# Supplementary Note: Side-Chain Replacements in a Three-Helix Minibinder Against GD24865

## The target and its site

The target was GD24865, a protein from Neoptera; the sequence modelled may be one domain of it. The binder was an 83-residue minibinder with three helices. Both the structures and the binding outcomes described here were computed, not measured, and whether any of these designs really binds is unknown.

Target sequence: MPYGHTGVEMLLDRGNKHTYIQCIHQKLYHLTQGDYEEFASIVVAARAAFQITPEGNAQFKDWLQSIKRSKSCKKELWSQINAALQSNSK

Starting binder sequence: MARLILKKMRKTVKKIKKAKKKLKKAKSGKEAEKIQEELEELVDRFLRYNKMFFDLLLTPGVKKESKDFAEISQRIARVARSN

Structure prediction before any mutation:
């Protein structure tokens, strides 16, 4: 395409990662066990937002480790997050 | 209503995909500029729905919709990355 324009990836990247980071960390503090599957789905959605850019996979990995290190991230939650990420790795 | 927001998000993703294809086929700079404006409006609309859905997450009544939200998020990412 010879015409100058801002691509969909750049338009979506305007603060989208930041929204996921802020929202997920706020919700992580208040999770109950009944919310784990839903939260894991949100993490899958966040990975998709990070993967829009080439540097996003590394950024997602670093961010995901920050969730794992949180005292609010119990072993059961981490297990469900990993299961959801593996189920959606296609 | 979470289900309604997801329906609007899915519809908006389809329109973004179509607008992106139209932009590739644009025959003039003026046509491309018009399609670009449409594309920017659609992405802004998607991001507004996305934030509305985020505000509902982990509240009663939206637990079952979270998997659909993740699917839609993966779909828009694929549309964004496609040529």
């Amino acid at each position: 395409m010879p015409y100058g324009h801002t691509g969909v990836e750049m338009l979506l990247d305007r603060g989208n990662k930041h929204t996921y980071i802020q929202c997920i960390h706020q919700k992580l503090y208040h999770l109950t066990q009944g919310d784990y599957e839903e939260f894991a789905s949100i993490v899958v959605a966040a990975r998709a937002a990070f993967q829009i850019t080439p540097e996003g996979n590394a950024q997602f990995k670093d961010w995901l480790q920050s969730i794992k290190r949180s005292k609010s991230c119990k072993k059961e939650l981490w297990s469900q997050i990993n299961a959801a990420l593996q189920s959606n790795s296609k | 209503m979470a289900r309604l927001i997801l329906k609007k998000m899915r519809k908006t993703v389809k329109k973004i995909k179509k607008a992106k294809k139209k932009l590739k086929k644009a025959k003039s700079g003026k046509e491309a500029e018009k399609i670009q404006e449409e594309l920017e409006e659609l992405v802004d609309r998607f991001l507004r729905y996305n934030k509305m859905f985020f505000d509902l997450l982990l509240t009663p009544g939206v637990k079952k919709e979270s998997k659909d939200f993740a699917e839609i998020s993966q779909r828009i990412a694929r549309v964004a990355r496609s040529n």

The site was mostly helical. One part was nonpolar, with target Val8, Leu11 and Leu12 near the target's amino-terminal loop. Another centred on Tyr20 and Cys23, and a third ran from Lys27 through Glu38 to Ile42, Ala45 and Ala48. Binder helix 2 crossed all three, helix 3 lay alongside, and helix 1 touched the amino-terminal end. Below, "the baseline" is the best design so far, and each variant was built on it.

## Helix 3 and the amino-terminal loop

The first variant carried threonine in place of Ser66. Modelled in complex with the target, it was seemingly no different as a binder, and the baseline stayed as it was. Ser66, on helix 3, had packed against target Glu38. Threonine kept that contact and added a hydrogen bond to Glu38, while the backbone bond from binder Ser28 to target Tyr3 disappeared. The gain and loss may have offset each other.

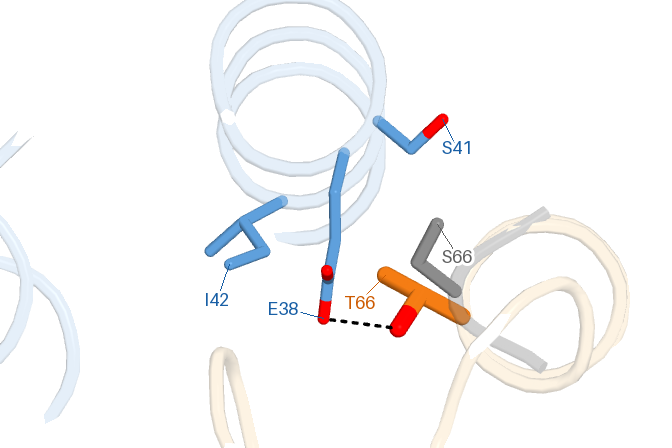
Threonine (orange) in place of the binder's Ser66 (gray), near target residues Glu38, Ser41 and Ile42 (blue). In every panel, a dashed line is a polar contact in that particular model; some don't hold up in repeat predictions, and the text doesn't count them.

The next variant combined leucine in place of Lys27, isoleucine in place of Ser28, aspartate in place of Ala32 and histidine in place of Ala80. The predicted effect on binding was strongly negative, so the baseline was kept. Ser28 had made a backbone hydrogen bond to target Tyr3, Ala32 had packed on the same tyrosine, and Ala80 had rested on Val8 and Glu9; Lys27 had made little contact. The model gave no reliable placement for the variant. Bulk at Ala80 or charge at Ala32 may have been unwelcome, but the four were not separated.

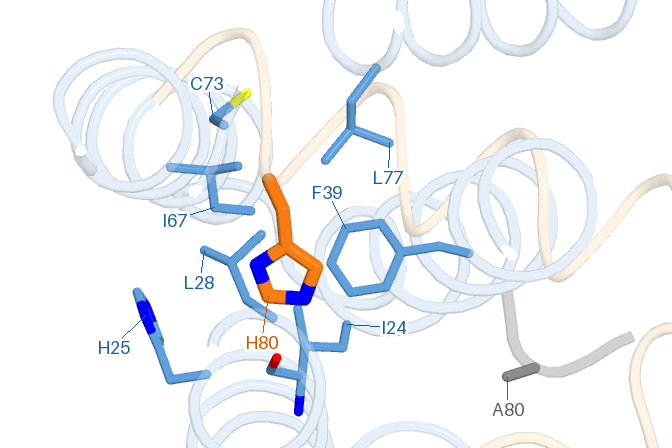
Histidine in place of the binder's Ala80, with the variant laid onto the earlier design's pose and target residues Ile24, His25, Leu28, Phe39, Ile67, Cys73 and Leu77 drawn.

Another variant paired methionine in place of Gln36 with leucine in place of Gln74. For this binder, the pair was predicted to hinder binding, and the baseline did not change. Gln36 had packed on target His5 and hydrogen-bonded to the backbone of Thr6; methionine, which cannot make that side-chain bond, touched Gly4 instead. On helix 3, Leu74 kept Ala48 but lost Val44. The loss of polar bonding at position 36 may have contributed.

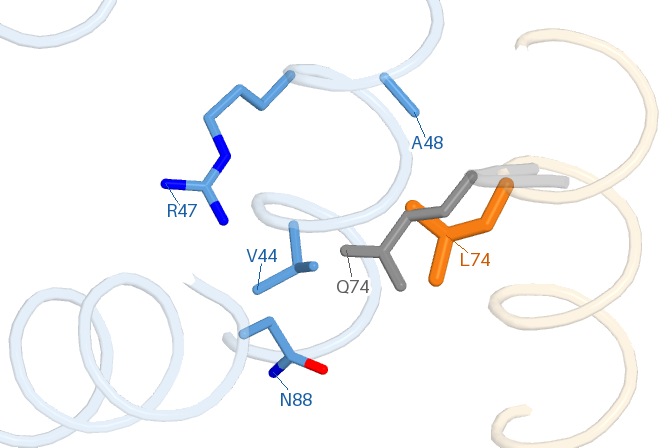
Leucine in place of the binder's Gln74, near target residues Val44, Arg47, Ala48 and Asn88.

## The Tyr20 surface and the Lys27 to Glu38 stretch

The next variant had leucine in place of Lys24, glutamate in place of Phe54, asparagine in place of Lys63 and valine in place of Arg81. Together they seemed, in the prediction, to hurt binding badly, and the baseline stood. Phe54 had packed on target Thr19, Tyr20 and Cys23, while Lys63 had bonded to the backbone of Gly34. Lys24 and Arg81 had touched Met1 and Ile52. No dependable complex was modelled. A charged glutamate in the largely nonpolar contact of Phe54 is a plausible contributor, though not an isolated one.

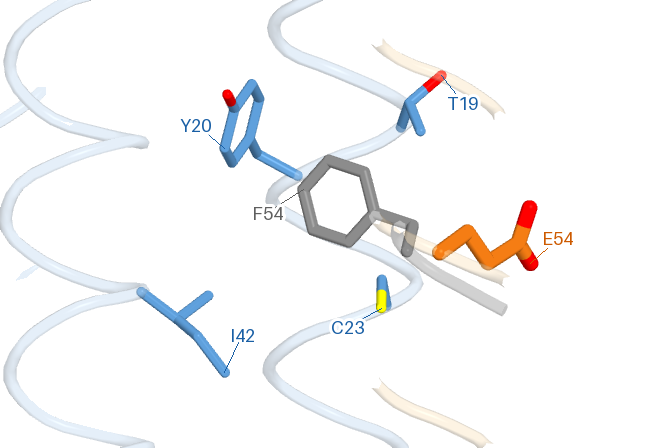
Glutamate in place of the binder's Phe54, with the variant laid onto the earlier design's pose near target residues Thr19, Tyr20, Cys23 and Ile42.

There followed a variant with tyrosine in place of Gly29, asparagine in place of Leu58, and phenylalanine in place of both Ala70 and Ala77. Modelled in complex with the target, it was seemingly a far weaker binder and was not carried forward. Leu58 had packed broadly on target Lys27, Leu31, Asp35, Glu38 and Ile42. Ala70 and Ala77 had sat close to Ser41, Val44 and Ala48, and Gly29 had lain near Tyr3. The binding arrangement became uncertain, perhaps because large rings crowded the alanine positions, perhaps because Leu58 lost its nonpolar side chain.

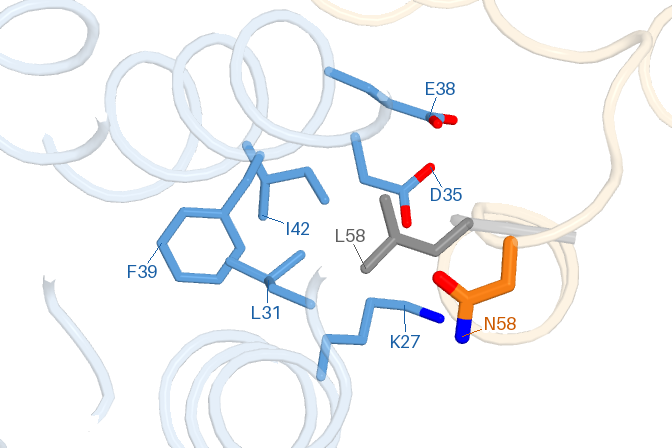
Asparagine in place of the binder's Leu58, near target residues Lys27, Leu31, Asp35, Glu38, Phe39 and Ile42.

## The Val8 to Leu12 face

A single replacement came next: leucine in place of Phe46. Its predicted effect on binding was strongly negative, and the baseline remained. Phe46, on helix 2, had packed on target Leu12. Leucine is also nonpolar but is smaller and lacks the ring, and the modelled complex was no longer reliable. Since nothing else changed, the loss belongs to this position; the ring's size may have mattered.

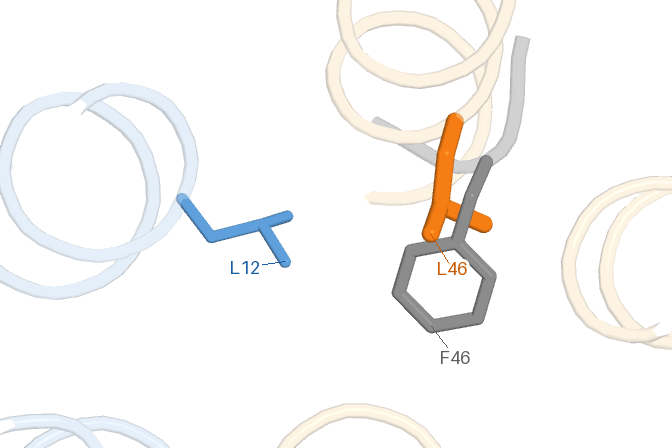
Leucine in place of the binder's Phe46, near target residue Leu12.

The following variant joined valine in place of Ala32 to tyrosine in place of Ala80. For this binder, the pair was predicted to hinder binding severely, leaving the baseline in place. Ala32 had packed on target Tyr3 and Ala80 on Val8 and Glu9, and neither new contact could be placed with confidence. Both side chains were larger than alanine, so crowding is a reasonable inference.

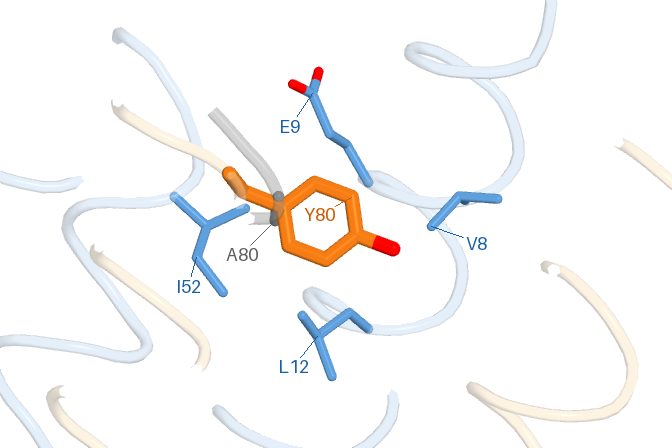
Tyrosine in place of the binder's Ala80, near target residues Val8, Glu9, Leu12 and Ile52.

Glutamate in place of Leu39 was tested alone. It seemed, by prediction, to hurt binding, and the baseline was retained. Leu39 had packed on target Val8. Glutamate still touched that valine, but a charged group is a poor partner for a nonpolar one. Nearby, Gln36 lost its contacts with His5 and Thr6.

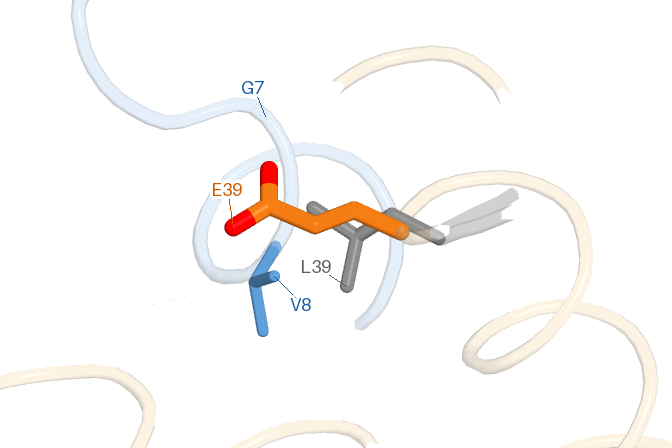
Glutamate in place of the binder's Leu39, near target residues Gly7 and Val8.

Another variant put tyrosine in place of Ile16 and methionine in place of Ala32. Modelled in complex with the target, it was seemingly a far weaker binder, and the baseline persisted. Ile16, on helix 1, had packed on target Val8, and Ala32 on Tyr3. The prediction lost a clear binding pose. Both replacements added bulk, which may have strained the fit, but their effects cannot be divided.

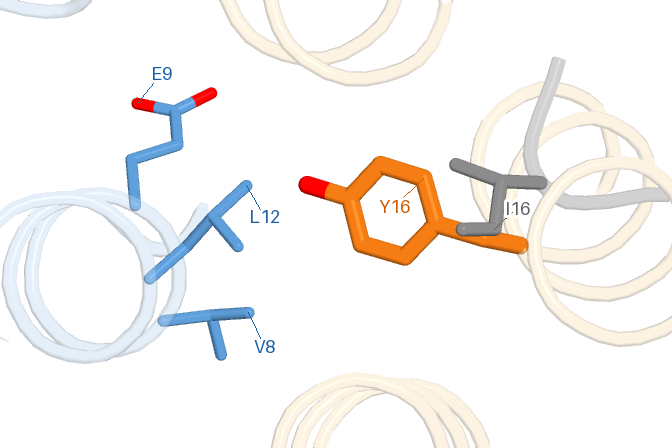
Tyrosine in place of the binder's Ile16, near target residues Val8, Glu9 and Leu12.

The next variant brought lysine in place of Leu57 and glycine in place of Ala80. The predicted effect on binding was strongly negative, so neither was kept. Leu57 had packed on target Lys27 and Ile42, with a backbone bond to Lys27. Its new positive charge would face that lysine unfavourably, while glycine removed the small side chain that had touched Val8 and Glu9. Either could have contributed to the unsettled model.

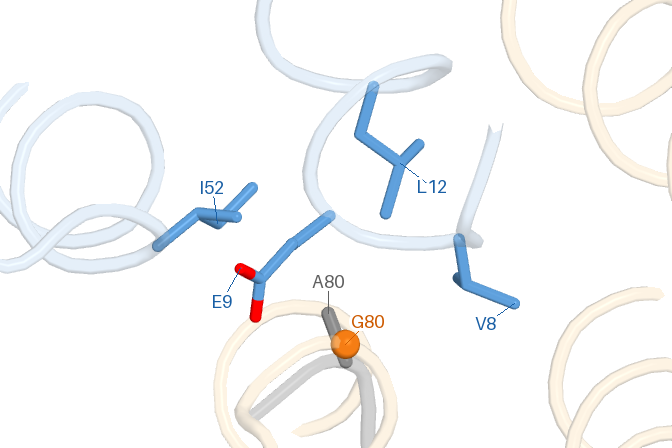
Glycine in place of the binder's Ala80, near target residues Val8, Glu9, Leu12 and Ile52.

## The Tyr20 and Cys23 surface

Leucine in place of Phe54 was then modelled alone. For this binder, it was predicted to help binding, and it became part of the baseline. Leu54 kept the packing on target Tyr20 and Cys23, gave up Thr19 and gained a backbone hydrogen bond to Lys27. Binder Asn50 also gained a bond to Tyr20. A smaller side chain that stayed nonpolar apparently suited this surface.

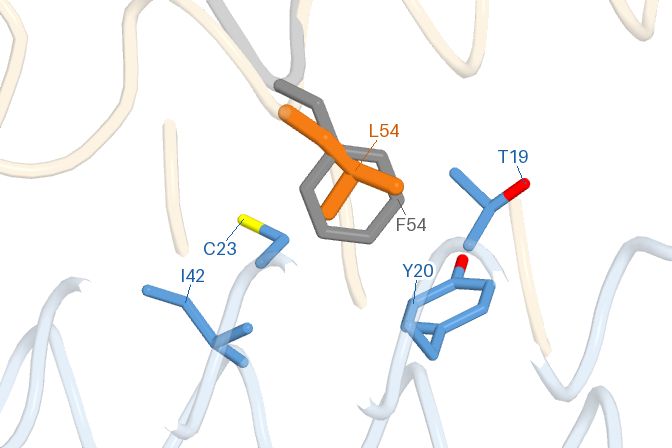
Leucine in place of the binder's Phe54, near target residues Thr19, Tyr20, Cys23 and Ile42.

On that new baseline, isoleucine in place of Val43 was tried. It seemed, by prediction, not to matter for binding, and Val43 was retained. Valine had packed on target Leu11 and Leu12; isoleucine kept both and reached Val8. The added contact brought no clear predicted benefit, perhaps because the nonpolar need was already met.

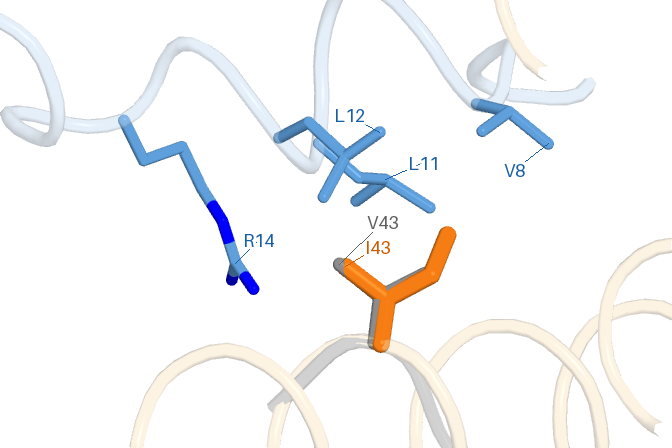
Isoleucine in place of the binder's Val43, near target residues Val8, Leu11, Leu12 and Arg14.

The next variant held valine in place of Leu57 and aspartate in place of Ser73. Modelled in complex with the target, it was seemingly a weaker binder, and the baseline was unchanged. The smaller Val57 kept Ile42 and the backbone bond to Lys27 but lost packing on Lys27. Ser73 had met target Tyr20 and Ala45; Asp73 instead reached Arg14 and the backbone of Gly15 in a different pose. Aspartate's charge may have favoured that move.

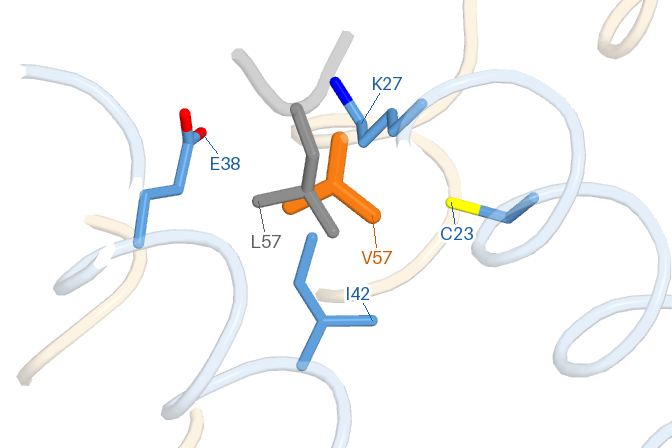
Valine in place of the binder's Leu57, near target residues Cys23, Lys27, Glu38 and Ile42.

Another variant contained histidine in place of Val43, asparagine in place of Asp44, alanine in place of Leu54 and threonine in place of Ala80. The predicted effect on binding was strongly negative, and the baseline held. Asp44 had formed a salt bridge with target Arg14, which uncharged asparagine cannot do. Val43 and Leu54 had supplied nonpolar packing, and Ala80 had touched Val8 and Glu9. The complex was poorly defined, and no single replacement can be blamed.

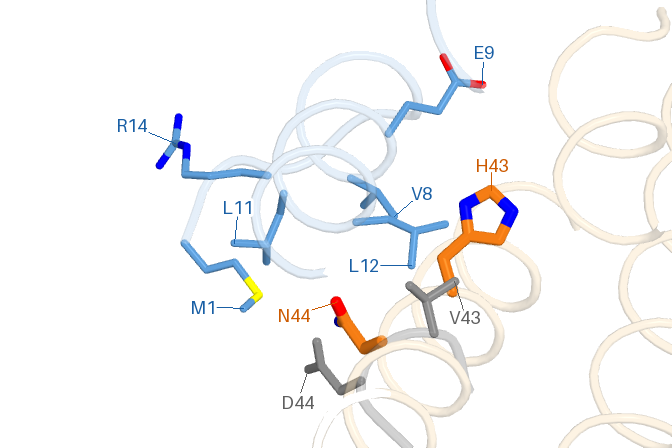
Histidine in place of the binder's Val43 and asparagine in place of its Asp44, near target residues Met1, Val8, Glu9, Leu11, Leu12 and Arg14.

## The Lys27 to Ile42 groove and its surroundings

The following variant combined tryptophan in place of Leu57 with methionine in place of Ile76. For this binder, the pair was predicted to help binding, and both entered the baseline. Trp57 packed on target Lys27, Glu38, Phe39 and Ile42, a wider area than leucine had covered, while Met76 kept Leu12. Binder Lys63 exchanged its bond to the Gly34 backbone for a salt bridge with Asp35. Tryptophan's large aromatic surface may have helped, though the pair was not separated.

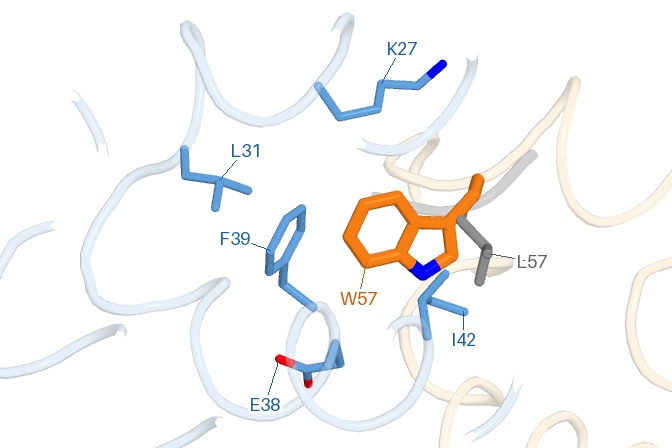
Tryptophan in place of the binder's Leu57, near target residues Lys27, Leu31, Glu38, Phe39 and Ile42.

Next came proline in place of Leu23, phenylalanine in place of Leu47, leucine in place of Ala70 and lysine in place of Ala77. Together they seemed, in the prediction, to hurt binding, and the baseline was kept. Pro23 lost target His5, and proline is generally disruptive within a helix. Phe47 held Leu12 and Asn16 and added Leu11; Leu70 exchanged Ser41 for Ala45; Lys77 gained bonds to Gln51 and the backbone of Lys90. Those additions did not rescue the variant.

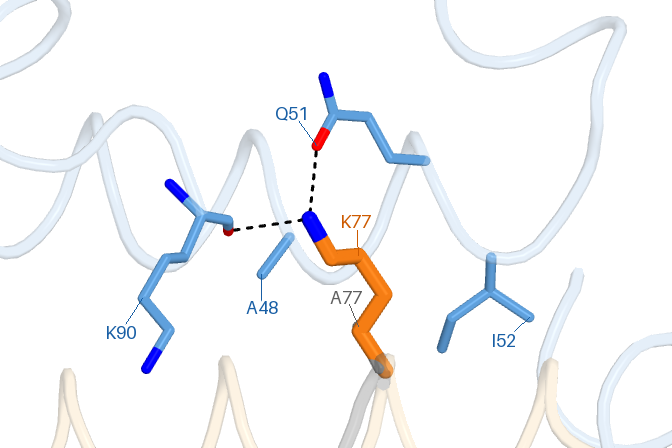
Lysine in place of the binder's Ala77, near target residues Ala48, Gln51, Ile52 and Lys90.

A further variant had isoleucine in place of Leu23, phenylalanine in place of Leu39, methionine in place of Ser66 and asparagine in place of Ser73. Modelled in complex with the target, it was seemingly a far weaker binder and was set aside. Ile23 moved from target His5 to Tyr3. Phe39 kept Val8, Met66 kept Glu38 and Ile42, and Asn73 kept Ala45 while bonding to Tyr20. These largely preserved contacts do not explain so large a predicted loss.

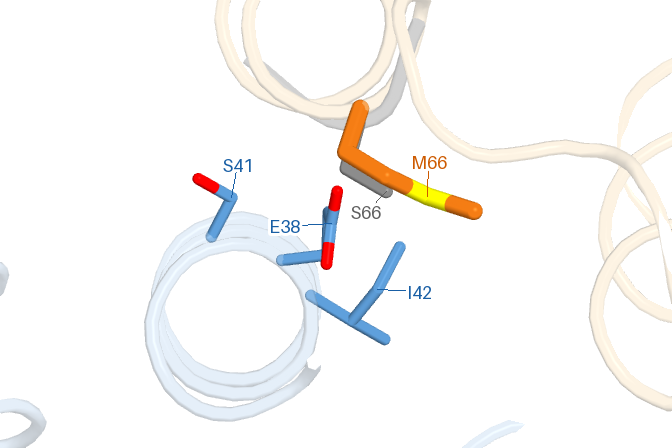
Methionine in place of the binder's Ser66, near target residues Glu38, Ser41 and Ile42.

## Helix 2, helix 3 and the Ala45 surface

Another variant placed arginine at Ser28, histidine at Phe46, tyrosine at Phe53 and aspartate at Ser73. The predicted effect on binding was strongly negative, and the baseline was untouched. The binder shifted: His46 left target Leu12 for Ala48 and Ile52, and Tyr53 met Tyr20, Ile42 and Ala45. Arg28 and Asp73 held no lasting target contact, and Lys63 lost its salt bridge with Asp35. Polar groups in place of Phe46 and near Ala45 may have contributed.

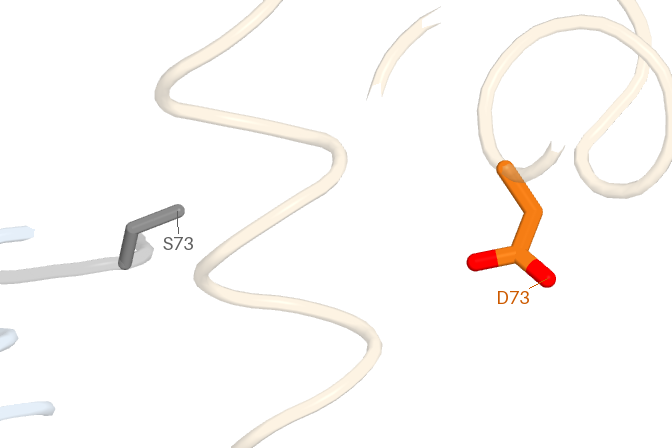
Aspartate in place of the binder's Ser73, with the old binder laid onto the new pose and no target residue close enough to be drawn.

The next variant carried lysine in place of Glu41, alanine in place of Ser66, valine in place of Ser73 and alanine in place of Ser82. For this binder, the set was predicted to help binding, and all four joined the baseline. Ala66 kept target Glu38 and Ile42, and Val73 kept Ala45, where a nonpolar side chain is a sensible match. Positions 41 and 82 had no steady target contact before or after. Trp57 gained Cys23 and Ile24, but it had done so in losing variants too, so that gain alone does not explain the result.

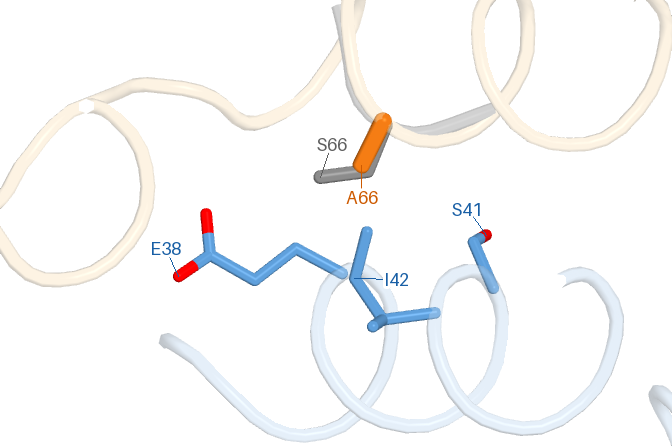
Alanine in place of the binder's Ser66, near target residues Glu38, Ser41 and Ile42.

This last baseline was the best design overall, predicted to bind far better than the start. Its modelled interface was confident.

Final binder sequence: MARLILKKMRKTVKKIKKAKKKLKKAKSGKEAEKIQEELEKLVDRFLRYNKMFLDLWLTPGVKKEAKDFAEIVQRMARVARAN

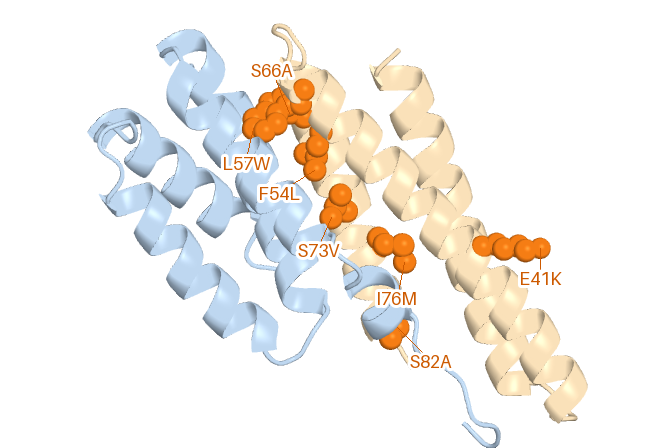
The whole final complex, with the target in pale blue, the binder in pale orange and the side chains that differ from the start as orange spheres.

## What this target wants from a binder

The predictions favor a nonpolar helix 2 against target Val8, Leu11 and Leu12. Phenylalanine at position 46 has the clearest support, since leucine alone was costly. Leucine suited position 39 better than glutamate, and valine or isoleucine served at 43.

Against Tyr20 and Cys23, leucine was favored over phenylalanine at position 54; the charged and very small alternatives appeared only in losing combinations. At 57, a broad aromatic side chain over Lys27, Phe39 and Ile42 looked promising, although tryptophan arrived with Met76.

Small residues at 32, 70, 77 and 80 are the cautious choice. Every variant that changed them lost, but always alongside other replacements. At 73, valine facing Ala45 appeared in a winning set, whereas aspartate and asparagine appeared only in losing ones. Position 66 tolerated threonine, and alanine there also joined the winning set.

Polar contacts worth keeping include Gln36 with the Thr6 backbone, Asp44 with Arg14, and Asn50 with Asn16 and Tyr20. The predictions advise against placing charge on the nonpolar surfaces, crowding the small positions, or counting added contacts as proof of better binding.